Our target was the WIF domain of the Drosophila melanogaster tyrosine-protein kinase Dnt.

Target sequence: VFLNPVEVMRLLGVSAEVYYVREGHINNYALNFIVPVPANVKDISFTWQSLAGRGLPYSINVVSSDQEVLPRPAINVSHSGEIPTTIQTWSIALKCSGLKAAEVDVTVSLEVVLNRSLNNVTHLVFRRKKIC

Starting minibinder: GHHRSSFLYLVVDRKRLERLLRRLRRRLPENAPLIKRVLREVRRARTERELERVVRKYEYQVDALVAAAMADGYLDPSEFPRRRSQ

Computed backbone of the complex, before any changes:
Amino acid sequence: VFLNPVEVMRLLGVSAEVYYVREGHINNYALNFIVPVPANVKDISFTWQSLAGRGLPYSINVVSSDQEVLPRPAINVSHSGEIPTTIQTWSIALKCSGLKAAEVDVTVSLEVVLNRSLNNVTHLVFRRKKIC
Amino acid sequence: GHHRSSFLYLVVDRKRLERLLRRLRRRLPENAPLIKRVLREVRRARTERELERVVRKYEYQVDALVAAAMADGYLDPSEFPRRRSQ
Repeated sequence: VFLNPVEVMRLLGVSAEVYYVREGHINNYALNFIVPVPANVKDISFTWQSLAGRGLPYSINVVSSDQEVLPRPAINVSHSGEIPTTIQTWSIALKCSGLKAAEVDVTVSLEVVLNRSLNNVTHLVFRRKKIC
Repeated sequence: GHHRSSFLYLVVDRKRLERLLRRLRRRLPENAPLIKRVLREVRRARTERELERVVRKYEYQVDALVAAAMADGYLDPSEFPRRRSQ
């Protein structure tokens, strides 16, 4: 799971890829980094690919800390399924209500089975600060 | 709980910050213009307060570059303070 260069430039203004998980290795520094989402940015995206030769089971939950300012963040993929073996990008719509200006915490929780033989569930939490 | 950007935990020492920026410039050369600008502003800062303003100005950009460099194994996570719940 990573942020592709287009997303990194759009949110952060730098030329890079930001990997959260790469070849089974978890980047805790990246996970602890709260990514700002500028007022003019209406969605955020993530990119993933299973390198295990088959799909990896996942579940996603998205929570806004202030439903009146930022209601119902919406993902464009199923809340559960398998991470595909082809590279895919998916997104979360972050549409401010317009009722008031505030910074809203958006927590994206991803549970994934990284090692199928052990049936271990890995919990990844991606933190965003949406400017409304 | 209050979570701060990991970059803010790094800025306790001007020399550490400059060393980090030079390492990032070497590893991520397409970002050299941005990194040179940050280095210039860090070097111009005369007081601790001025340095803090520079850090806050560029915190998200530098944190993204650090995260990218760690994914490639160029930076060691042990060089950075652990995050704490507040």

Every structure and outcome here was predicted by a model, and none was measured in an experiment.

## Design 1

We began with V11L, M70G and D72E, and the predicted interface was better than that of the starting design. In the binder's fourth helix, G70 gave up methionine's packing against target Y29, while binder L75 settled against that ring, perhaps using the freed space. E72 kept the salt bridge to target R22, and position 11 had no lasting contact. All three substitutions were carried forward.

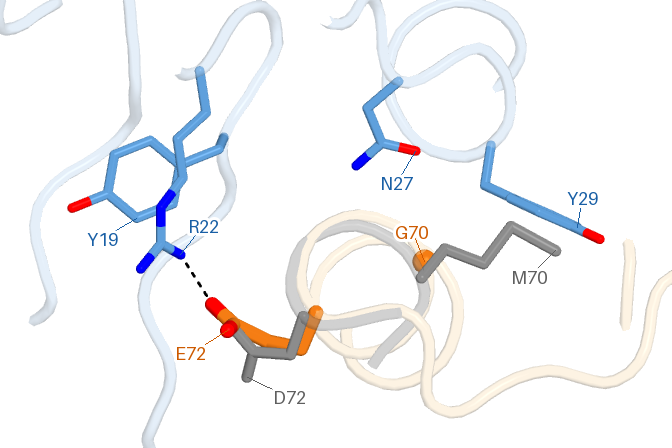
M70G and D72E, with old side chains in gray, new ones in orange, and target Y19, R22, N27 and Y29 in blue. Each close-up shows one of several predicted models, with close polar atoms joined by dashes; the text follows the consensus of the predictions, so the two can differ.

## Design 2

The binder bearing A64M, A67H and A71T was predicted to fall far short of the best design so far. It could not be placed reliably. Binder A64 had rested against target L12 and F33, and A67 against target A30, so larger side chains may not have fitted.

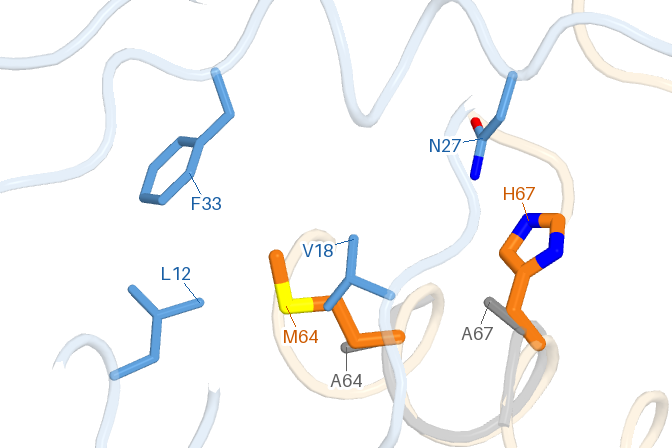
A64M and A67H near target L12, V18, N27 and F33, with the old binder overlaid on the new pose.

## Design 3

In the H2W, H3L and L65Y variant, predicted recognition of the target was much poorer. No dependable binding mode emerged. Binder L65 had lain against target V14, where tyrosine may have been too bulky, although the loop substitutions could also have contributed.

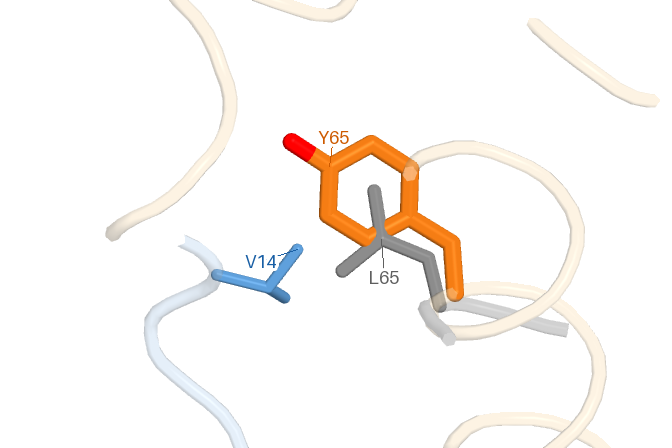
L65Y beside target V14.

## Design 4

Following S6Q, D13N and A71E, the target was expected to be bound about as well as before. Where alanine had made only glancing contact, E71 reached target Y19, R22 and N27 and formed a salt bridge with the arginine. However, binder L75 and F80 came away from target Y29, possibly cancelling that gain. The set was not kept.

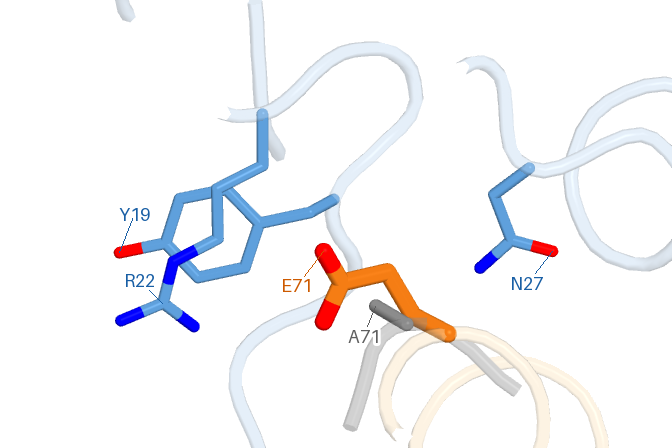
A71E with target Y19, R22 and N27.

## Design 5

For L28F, K36R and R82L, the computed binding verdict was favorable. Binder R82 had lacked a stable partner, whereas L82 lay against target N28 and Y29, and the backbone of binder F80 now hydrogen-bonded to that tyrosine in place of packing on it. Leucine suits an aromatic surface, making it a plausible but unproven source of the gain. F28 only grazed target A16, and R36 stayed off the interface. All three were retained.

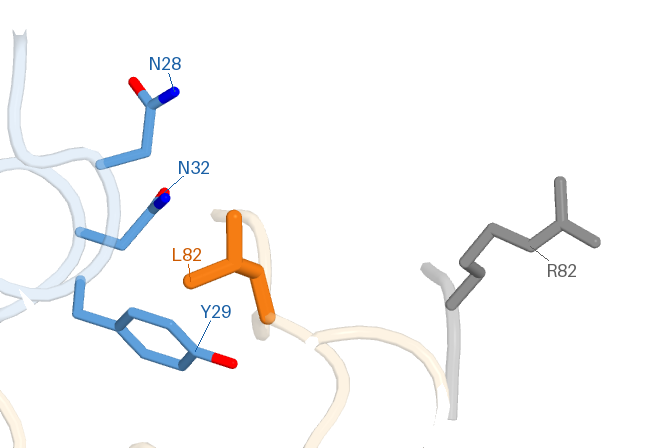
R82L near target N28, Y29 and N32, with the old binder overlaid on the new pose.

## Design 6

With S6Q, D13N, L34F and F80Y, the modelled interface was roughly equal to that of the best design so far. Q6 met target Y29, F34 pressed against target V14, and Y80 preserved the backbone hydrogen bond. Binder V66 lost its contact with target Y29, which may have offset the additions. Nothing was carried forward.

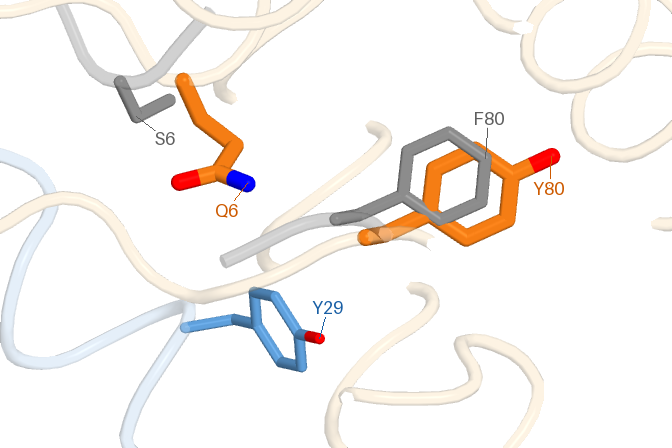
F80Y and S6Q around target Y29.

## Design 7

The binder carrying R4F, S6Q, V12P and D13N outperformed the best design so far in the predictions. Q6 again met target Y29, F4 brushed target N32, and binder Y60 regained packing against target F33. Positions 12 and 13 made no lasting contact. Because S6Q and D13N had already appeared in neutral designs, we might suspect R4F or loop stiffening by V12P, but neither was isolated. All four were kept.

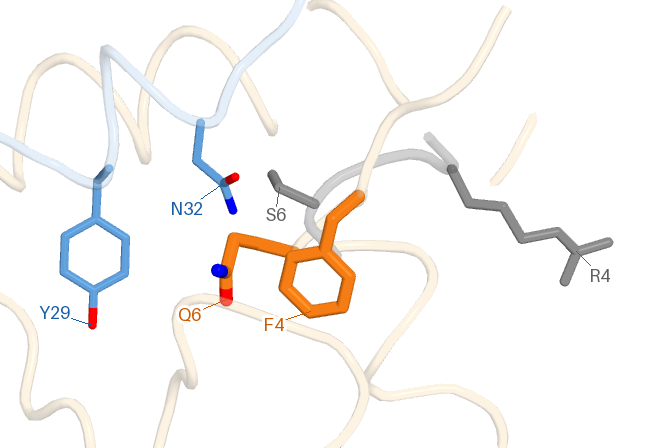
R4F and S6Q with target Y29 and N32.

## Design 8

In the F28I, A71V and L82W variant, modelled recognition was far weaker. The binder shifted, and W82 kept neither leucine's packing on target N28 and Y29 nor its backbone hydrogen bond to target N32. Binder A64 and A67 also left target F33. Tryptophan may have been too large, though I28 and V71 lost their light contacts too.

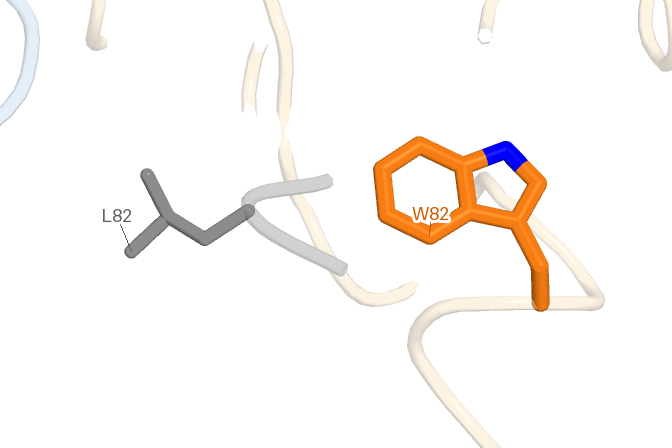
L82W, with the old binder overlaid on the new pose and no target residue close enough to draw.

## Design 9

After E72D alone, the target was predicted to be bound slightly better. This restored the starting residue, keeping the charge on a shorter side chain, and the salt bridge to target R22 faded to a faint touch. The contacts did not explain the small gain, but they suggested that the bridge was dispensable. D72 stayed.

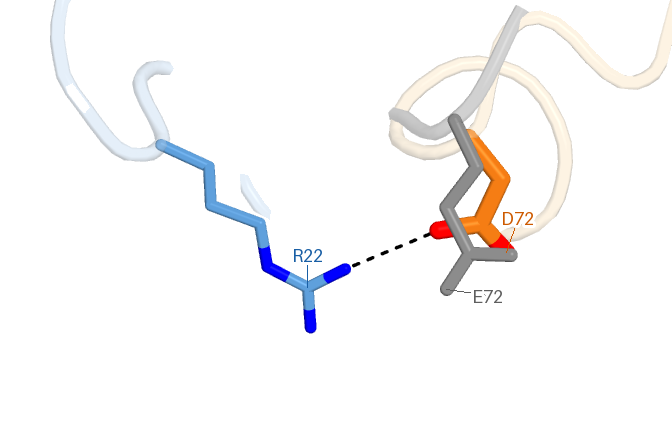
E72D beside target R22.

## Design 10

Turning to Y60I, Q61Y, A68V and G70T, the predicted verdict was strongly unfavorable. The binder adopted a different pose, with position 61 moving from target V14 to target Y29, A30 and F33. Binder Y60 had covered target F33 and P36 and hydrogen-bonded to target K129. Isoleucine, lacking both ring and hydroxyl, merely skimmed target V18, so an anchor may have been lost.

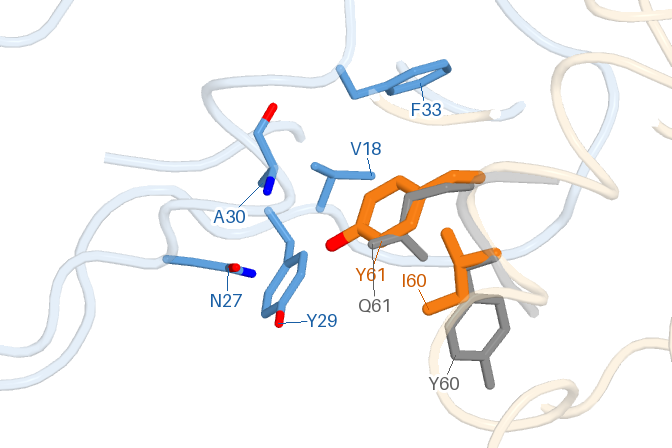
Q61Y and Y60I near target V18, Y29, A30 and F33, with the old binder overlaid on the new pose.

## Design 11

The computed interface for E30R, T47S, G70I and D72E was far worse than that of the best design so far. I70 gained packing against target Y29, but binder A64 and A67 lost target F33, as though the branched side chain had propped the helix away. R30 also loosened the contact with target S15, so the cause may have been shared.

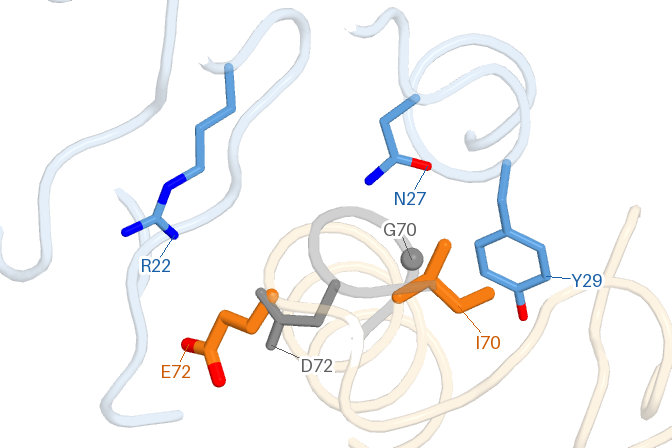
G70I and D72E with target R22, N27 and Y29.

## Design 12

The binder bearing only P81V was predicted to underperform by a wide margin. Proline had just brushed target Y29, and valine made no lasting contact. Yet binder Q6, F28 and E30 lost their packing on target Y29, A16 and S15, respectively, and new contacts elsewhere did not compensate. Proline restricts the backbone, so its likely role was to hold the loop in shape.

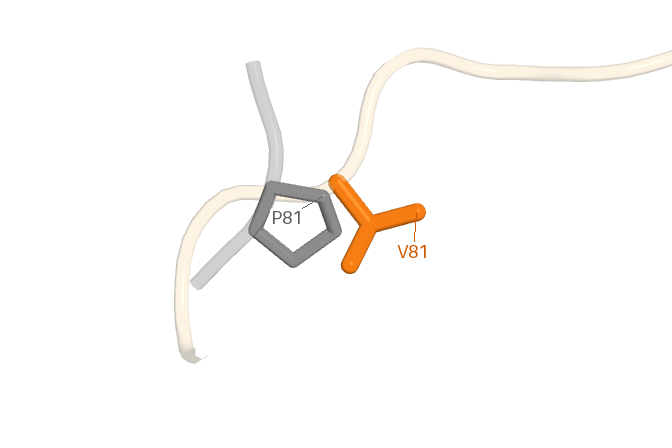
P81V, with no target residue near enough to draw.

## Design 13

In the H3V, Y60W and A68Q variant, computed recognition dropped sharply. The binder's placement was too uncertain to read new contacts. Binder H3 and Y60 had both leaned on target F33, and A68 had sat close to target A16, E17 and V18. Crowding, or loss of the tyrosine hydroxyl, could have been responsible.

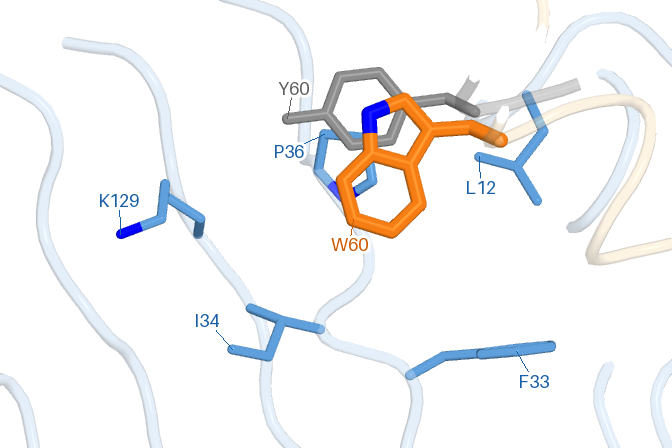
Y60W among target L12, F33, I34, P36 and K129.

## Design 14

Following L20F, G70A and F80M, the target was expected to be bound much less well. A70 and M80 both packed against target Y29, but position 80 lost its backbone hydrogen bond, and F20 stayed outside the interface. As with G70I, binder A64 and A67 parted from target F33. Even a methyl group at position 70 may have been too much, although it was not tested alone.

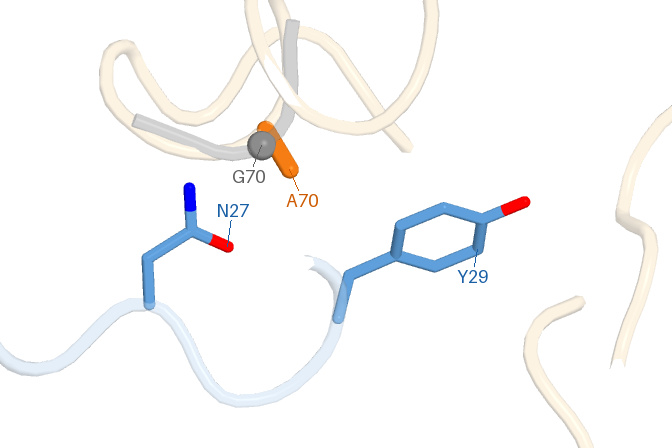
G70A beside target N27 and Y29.

## Design 15

Looking at Q61Y, A67F and P77L, the modelled binding verdict was heavily unfavorable. No trustworthy pose was found. Binder A67 had nestled against target A30 and F33, with its backbone hydrogen-bonded to target N27. As with histidine earlier, so close an approach probably left little room for a ring.

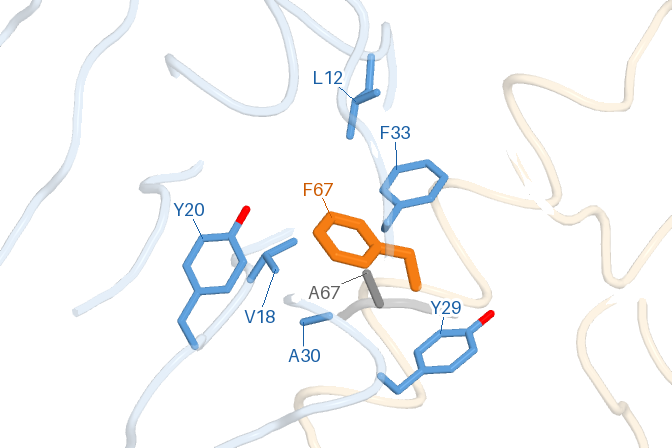
A67F among target L12, V18, Y20, Y29, A30 and F33.

## Design 16

With Y60F, Q61V, A64W and D76F, the predicted interface was much worse. W64 spread beyond target L12 and F33 to L3, V8, V35 and P36, but in a different pose. F60 moved to target A16, E17 and V18, and the hydrogen bond to target K129 vanished. Extensive packing by one residue apparently could not make up for the rearrangement.

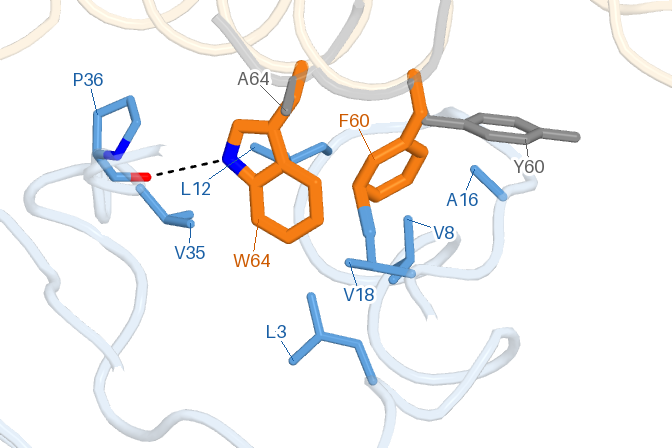
A64W and Y60F near target L3, V8, L12, A16, V18, V35 and P36, with the old binder overlaid on the new pose.

## Design 17

The binder carrying G1Q, L75F and F80Y was predicted to underperform the best design so far. Both new rings lay against target Y29, and Q1 made only light contacts. Meanwhile, binder L82 lost its backbone hydrogen bond to target N32, and binder F28 left target A16. F80Y had appeared in a neutral design, so L75F, or the two rings together, may have disturbed the loop.

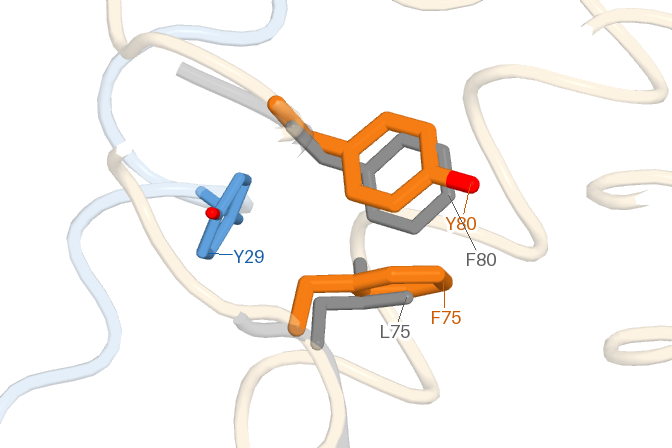
F80Y and L75F around target Y29.

## What the predictions favored

The best overall was design 9, which was predicted to be far better than the start. It carried R4F, S6Q, V11L, V12P, D13N, L28F, K36R, M70G and R82L.

Final sequence: GHHFSQFLYLLPNRKRLERLLRRLRRRFPENAPLIRRVLREVRRARTERELERVVRKYEYQVDALVAAAGADGYLDPSEFPLRRSQ

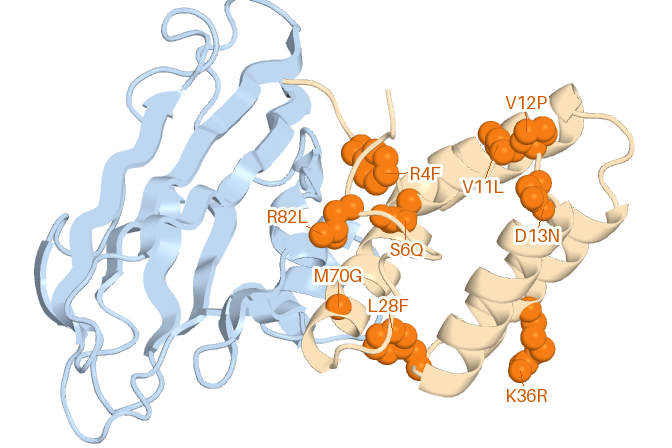
The final complex, with the target in pale blue, the binder in pale orange and side chains that differ from the start as orange spheres.

So what did this target want? The predictions favored a fourth helix lying close against target L12, A30 and F33, with alanines at binder positions 64 and 67 and, probably, glycine at 70. Tyrosine at 60 offered a ring to target F33 and P36 and a hydrogen bond to target K129. Binder Q61 and L65 covered target V14, while the polar E30 and N31 met target S15.

Around target Y29, the favored arrangement had binder Q6, leucines at 75 and 82, a backbone hydrogen bond from position 80, and proline at 81. Salt bridges to target R22 brought no clear advantage.

The clearest thing to avoid was losing that proline, since P81V alone caused a large predicted loss. Designs that enlarged binder positions 64, 65, 67, 68 or 70, replaced Y60, or put tryptophan at 82 also fared badly, though always alongside other substitutions. Overall, the predictions favored small side chains where the helix approached the target, and moderately sized hydrophobic ones around it.